# Side-chain replacements in a minibinder against a frog dynein heavy chain tail protein

The starting design is a 64-residue minibinder that lays its second and third helices against a largely helical patch of a dynein heavy chain tail domain-containing protein from Anura. All structures and binding outcomes here are predicted, and none is measured.

Target sequence: MRYVCMPEDSALLSLHKSLRRCLDVIDEQQEEWYRALIDCVPLVNTLNNLVDQLLICERVNFSQTPLRGFSILHHQIFYKLEEGIDVTLEKLNRNVRILQGVRDAVSHHVGSVLHVYAVNADEINLETTLERTANSPSLADILEWLKDTEKFFRNQHLERKNLLYMGNDHLQDIRNLYNTWEKLNDLSSIRQNIVQGTVQMMYIFAHCCPVIRDDKWGT

Starting design: GLDEFLAEFDEDDPEESYDDAFERFMSSAAYFMAAAGGATDEEDDRMADKGVEILSRGLKRKNS

Structure prediction before any mutation:
């Protein structure tokens, strides 16, 4: 009797392998994301305070002073404050590049899962894709969660990159940067809690697939 | 000289706003530099460092 391997079983095995890899990346990269955000906190505070100092420097107003001495010193203090702003923005940009690396890794691996699903979609029964149990999400639920998670990292990085770009070109916008950065941090904190809990449930799904039988997994 | 001038601004007066302290420093420094006939690049830099230090006192007050 010849053994026949069902195409759906092969497709599901490939998808669950890709999913396990993607979940490992998300779990690892979320820690890097959070660490970079923590490193940004003092930098954003410093930037906000330098803007306050710059505004005070600009408001200097006194009559009946030696004009040459005032102008030279005023410009030097202004340049020192601007240099401090530029250094702080560069340090923030280094952290945003770390966030970009997280975004790239998540986008690549989520994209890989979605690609594996797409190329095998004809072989996967719709009922299997939508099936839920009392303790397990459907494959469709997992794919949507992956899309939502990728979109979150992508939008967070884009918004932070745009904030720093605007601050570099428009010094008056630096005050608005602080408030918006704090709002983005609040959203990331909420998402971190959701991601941490959801990844554990997705690992349960990935390791409990009835068609995944790998001796490495059983030893 | 310059050392003595800068020393007058070392003490942070908690009852003076740092806005007022900075304006007082700038006014005093302008007259000091005019009386001295100008300043070297190094003297200008030390003066500017003091100005930034005075502005930074507002940062310390916000954090305390």
């Amino acid at each position: 009797m010849r053994y026949v391997c069902m195409p759906e079983d092969s497709a599901l095995l490939s998808l669950h392998k890709s999913l396990r890899r993607c979940l490992d990346v998300i779990d690892e990269q979320q820690e890097e994301w959070y660490r970079a955000l923590i490193d940004c906190v003092p930098l954003v505070n410093t930037l906000n305070n330098l803007v306050d100092q710059l505004l005070i420097c600009e408001r200097v107003n006194f009559s009946q002073t030696p004009l040459r001495g005032f102008s030279i010193l005023h410009h030097q203090i202004f340049y020192k404050l601007e240099e401090g702003i530029d250094v702080t923005l560069e340090k923030l940009n280094r952290n945003v590049r770390i966030l970009q690396g997280v975004r790239d890794a998540v986008s690549h691996h989520v994209g890989s899962v979605l690609h594996v699903y797409a190329v095998n979609a004809d072989e996967i029964n719709l009922e299997t894709t939508l099936e839920r149990t009392a303790n397990s999400p459907s494959l469709a639920d997992i794919l949507e969660w992956l899309k939502d998670t990728e979109k979150f990292f992508r939008n967070q990085h884009l918004e932070r990159k745009n904030l720093l770009y605007m601050g570099n070109d428009h010094l008056q916008d630096i005050r608005n940067l602080y408030n918006t950065w704090e709002k983005l941090n609040d959203l990331s904190s909420i998402r971190q809690n959701i991601v941490q809990g959801t990844v554990q449930m997705m690992y349960i799904f990935a390791h409990c697939c009835p068609v995944i039988r790998d001796d490495k997994w059983g030893t | 000289g310059l050392d003595e001038f800068l020393a007058e601004f070392d003490e942070d007066d908690p009852e003076e706003s740092y806005d007022d302290a900075f304006e007082r420093f700038m006014s005093s420094a302008a007259y000091f530099m005019a009386a001295a006939g100008g300043a070297t690049d190094e003297e200008d830099d030390r003066m500017a460092d003091k100005g930034v230090e005075i502005l930074s006192r507002g940062l310390k007050r916000k954090n305390s």

On binder helix 2, F22 and M26 cover a hydrophobic surface that includes target V60, F70, L73 and I77. On helix 3, A48, V52 and L55 continue the packing, while D45 and D49 form salt bridges with target K80.

## D44→I

Predicted affinity is much higher with D44→I. The aspartate on helix 3 only grazes target I72 and L73, whereas isoleucine settles against I72 and Q76. A branched hydrocarbon probably suits this greasy surface better than a carboxylate that needs water. This variant becomes the best design so far.

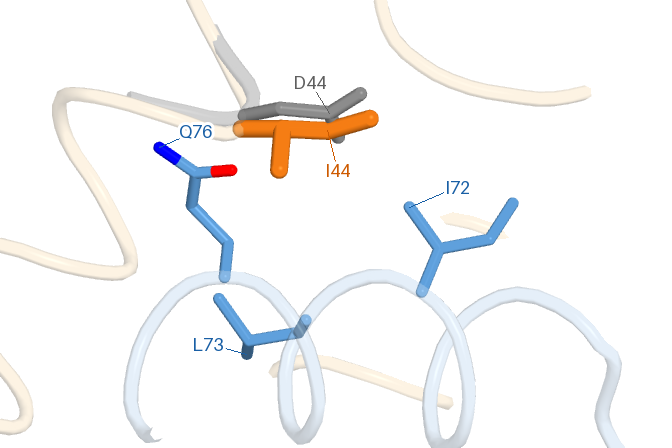
D44→I beside target I72, L73 and Q76, with the old side chain gray, the new one orange and target residues blue. Dashes in these pictures mark polar contacts in a single prediction; only those that persist from model to model count as bonds in the text.

## A48→G and L59→E

Together, A48→G and L59→E bring a large predicted loss. In the best design so far, these helix 3 residues meet target Q76, I77 and K80 (A48) and N49 and Q53 (L59); the variant cannot be placed reliably. Glycine removes a packing methyl and may loosen the helix, but the glutamate could also contribute.

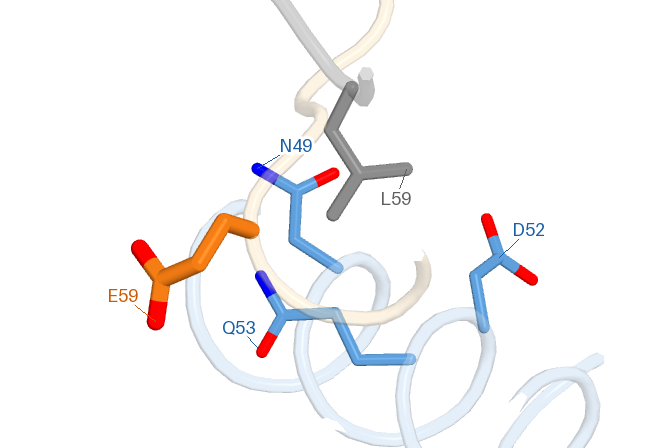
L59→E overlaid on the earlier pose, near target N49, D52 and Q53.

## M47→E

M47→E makes a far poorer predicted binder. The methionine on helix 3 rests on target L73, and with glutamate no convincing complex emerges. The likely cost is a charge pressed against a leucine that cannot compensate for it.

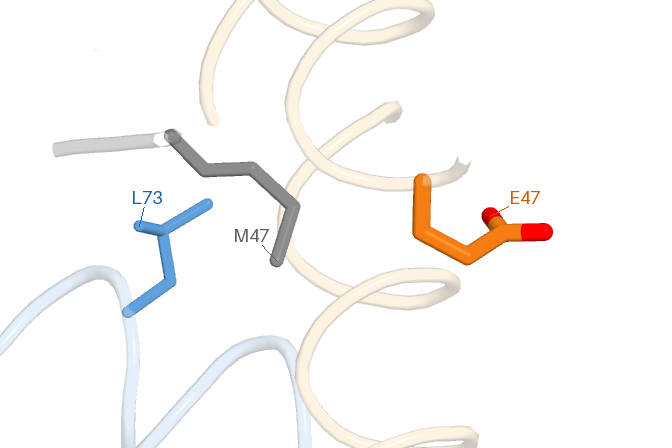
M47→E overlaid on the earlier pose, beside target L73.

## D45→E and D49→R

The variant with D45→E and D49→R underperforms badly in silico. Both aspartates pair with target K80, and without them the binding mode is uncertain. Arginine could repel the lysine, and the longer glutamate could misplace its charge; the two effects are not separated.

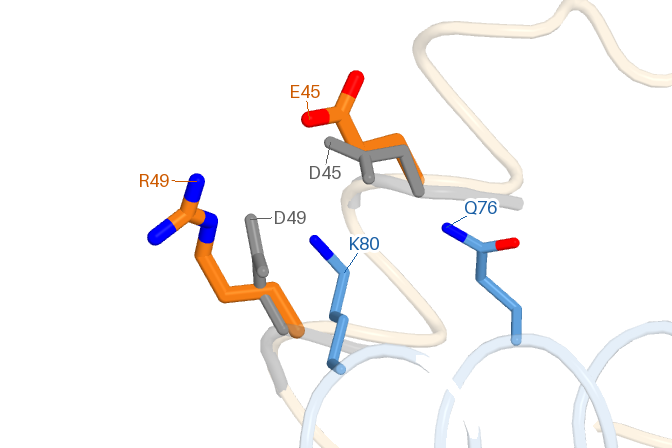
D45→E and D49→R overlaid on the earlier pose, with target Q76 and K80.

## A30→E and D49→N

Predicted affinity is lower with A30→E and D49→N. On helix 2, glutamate keeps alanine's contact with target F70, while on helix 3 asparagine turns the salt bridge to target K80 into a hydrogen bond. Either the lost charge pairing or an acid beside an aromatic ring could be responsible.

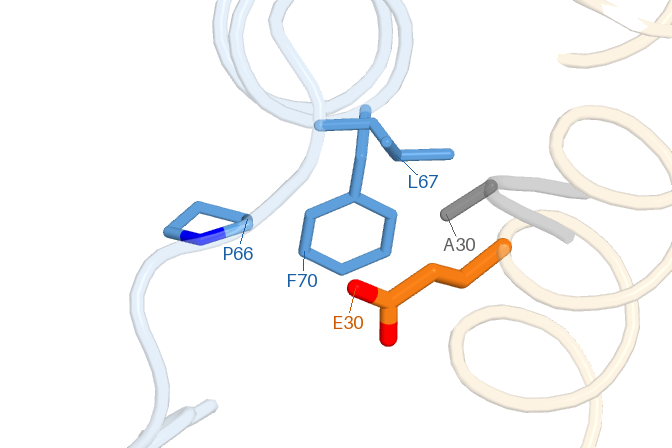
A30→E among target P66, L67 and F70.

## A30→V

The modelled interface deteriorates sharply with A30→V. Alanine sits against target F70, and the valine variant has no dependable placement. There may be too little room for a branch so near the backbone, and valine also favors helices less.

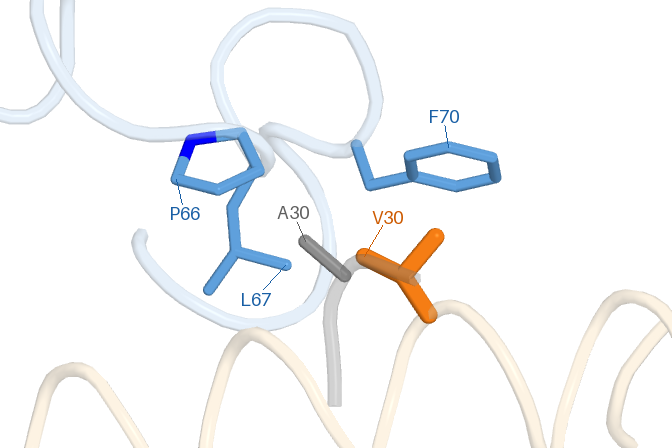
A30→V facing target P66, L67 and F70.

## F22→W and A34→I

A large predicted loss follows F22→W and A34→I, both on helix 2. F22 nestles among target C57, V60 and I77, while A34 has no steady partner in the best design so far. The variant's position is unresolved. An oversized indole is a plausible cause, though isoleucine cannot be excluded.

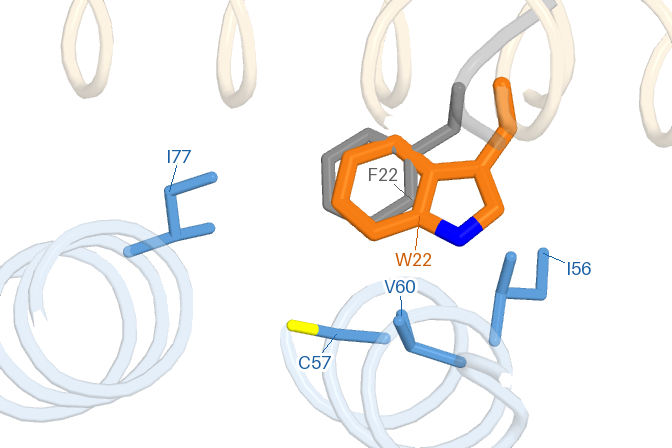
F22→W with target I56, C57, V60 and I77.

## L55→F and N63→H

With L55→F and N63→H on helix 3, predicted affinity is much lower. Phenylalanine touches target Q53 and I56 just as leucine does, and histidine turns a glancing contact with target N49 into a hydrogen bond. These contacts do not explain the loss.

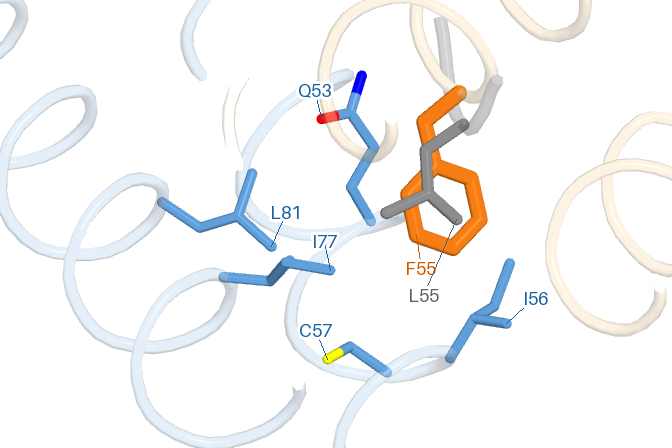
L55→F among target Q53, I56, C57, I77 and L81.

## E23→D and F25→L

Combining E23→D and F25→L gives a much poorer predicted binder. On helix 2, E23 leans on target V60 and F25 skims target L73; the variant has no trustworthy docking. Both side chains shrink, and aspartate is a weaker helix former, so reach or helix stability may suffer.

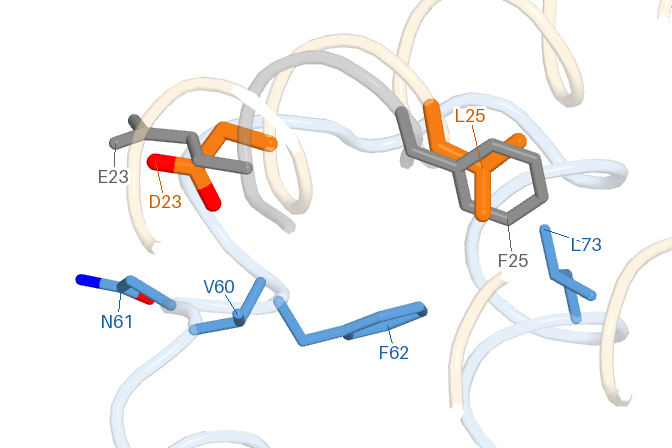
E23→D and F25→L near target V60, N61, F62 and L73.

## D19→E and L59→D

The modelled interface improves with D19→E and L59→D. In the best design so far, D19 on helix 2 lies against target I56; glutamate keeps that contact and adds a salt bridge to target R59. Binder D59 still meets target N49 and exchanges leucine's packing on target Q53 for a hydrogen bond. Longer reach and a better polar match may each help, and both replacements are carried forward.

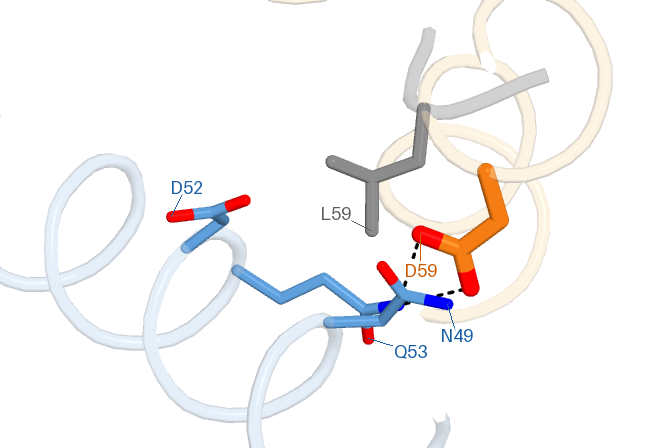
L59→D beside target N49, D52 and Q53.

## Y18→V

Y18→V outperforms the best design so far in silico. Tyrosine on helix 2 presses on target I56, which valine only brushes, and binder K62 gains a hydrogen bond to target N49. Removing the ring may let the binder seat itself differently. The valine is kept.

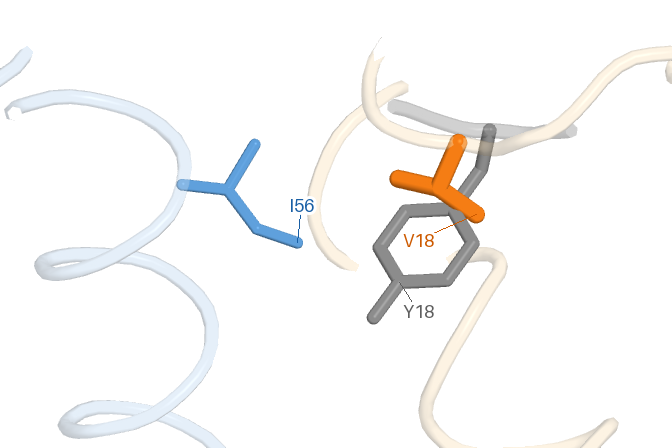
Y18→V next to target I56.

## I44→M

I44→M produces a large predicted loss. Isoleucine fits against target I72 and Q76, but methionine leaves the complex poorly defined. Hydrophobicity alone seems insufficient here, and isoleucine's compact, less flexible shape probably matters.

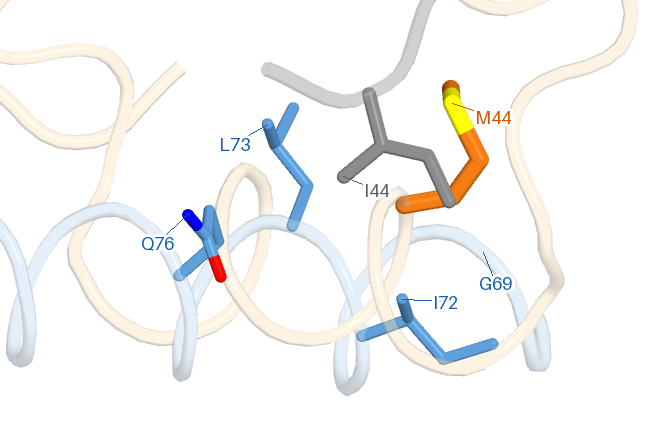
I44→M overlaid on the earlier pose, with target G69, I72, L73 and Q76.

## A29→M

Predicted affinity is essentially unchanged by A29→M. Methionine on helix 2 reaches target L73, which alanine hardly contacts, and binder V18 closes onto target I56. The extra packing brings no evident benefit, so alanine stays.

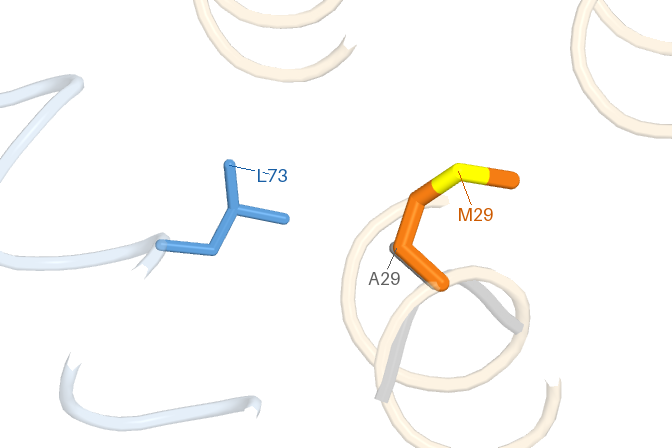
A29→M alongside target L73.

## A36→G and A48→V

The variant carrying A36→G and A48→V performs about the same in silico. Position 36 on helix 2 has no lasting target contact either way, and V48 retains alanine's partners, target Q76, I77 and K80. Binder V18 gains packing on target I56, but binder M33 loses target L73 and binder I44 loses target I72 and Q76. These shifts may offset one another, and neither replacement is kept.

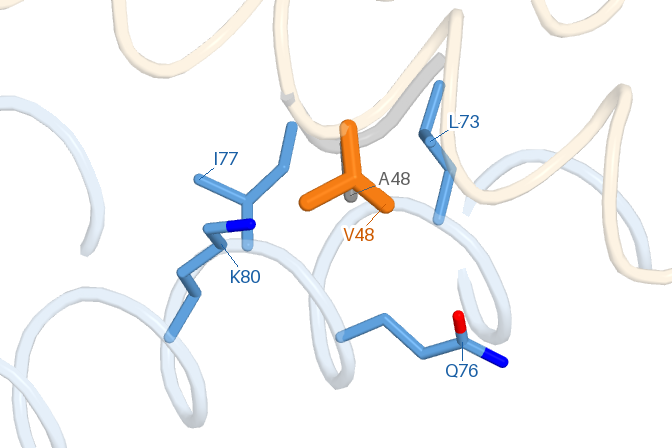
A48→V among target L73, Q76, I77 and K80.

## V52→W

V52→W yields a far poorer predicted binder. Tryptophan on helix 3 keeps valine's contacts with target K80 and L81, reaches L50 and hydrogen bonds to Q53. The added contacts do not account for the result, although fitting so large a ring could strain the surrounding interface.

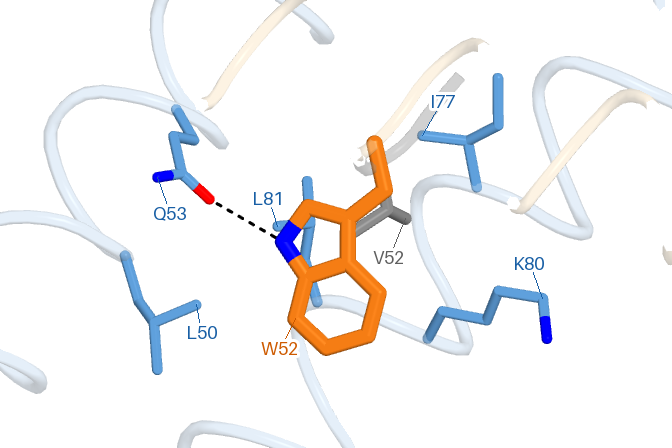
V52→W with target L50, Q53, I77, K80 and L81.

## A30→M

With A30→M, the modelled interface deteriorates greatly. Alanine now tucks against target L67 and F70, and the methionine variant finds no reliable seat. Crowding would fit the valine result too, but glutamate stays docked here in its paired variant, so size is probably only part of the explanation.

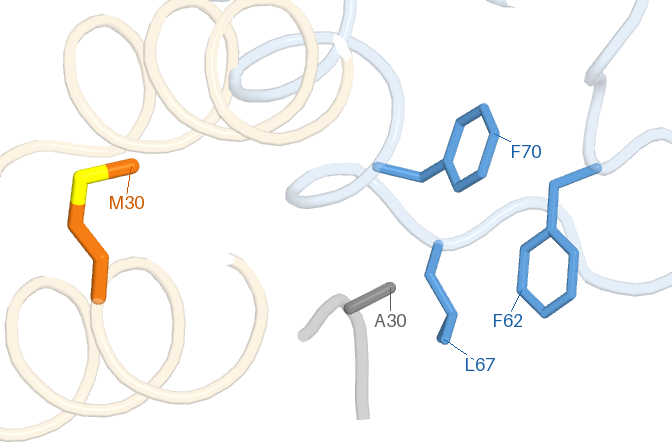
A30→M overlaid on the earlier pose, near target F62, L67 and F70.

## The final design and what the target wants

The best design overall carries Y18→V, D19→E, D44→I and L59→D. It is a far better predicted binder than the start, and its interface is modelled with confidence.

Final sequence: GLDEFLAEFDEDDPEESVEDAFERFMSSAAYFMAAAGGATDEEIDRMADKGVEILSRGDKRKNS

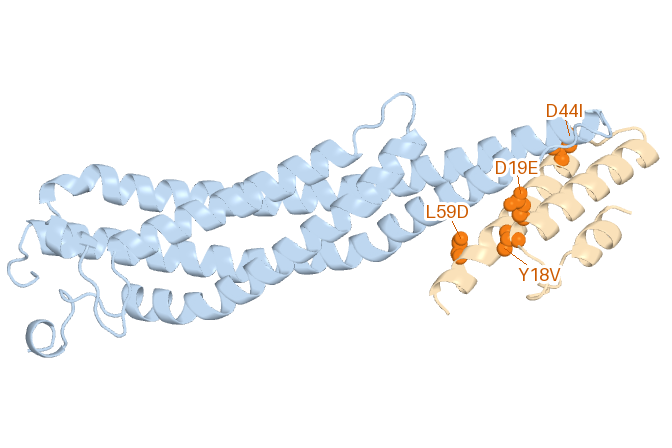
The whole final complex, with the target pale blue, the binder pale orange and side chains that differ from the start as orange spheres.

The predictions favor a closely fitted hydrophobic center. Binder F22, M26 and M47 cover the surface around target V60, F70, L73 and I77, with A48, V52 and L55 alongside. Among the residues tried, isoleucine does best at binder position 44, alanine at 30 and valine at 18.

Around that center, they favor polar partners: binder D45 and D49 for target K80, and binder K62 for target N49 and D52. Binder E19 and D59, tested only together, engage target R59 and Q53.

On the binder, the predictions argue against enlarging A30, or placing methionine at 44, glutamate at 47 or tryptophan at 52. Paired replacements also suggest caution with bigger rings at 22 and 55, smaller residues at 23 and 25, glycine at 48 and loss of the acid at 49. On this target, shape and chemical fit appear to matter more than added contact.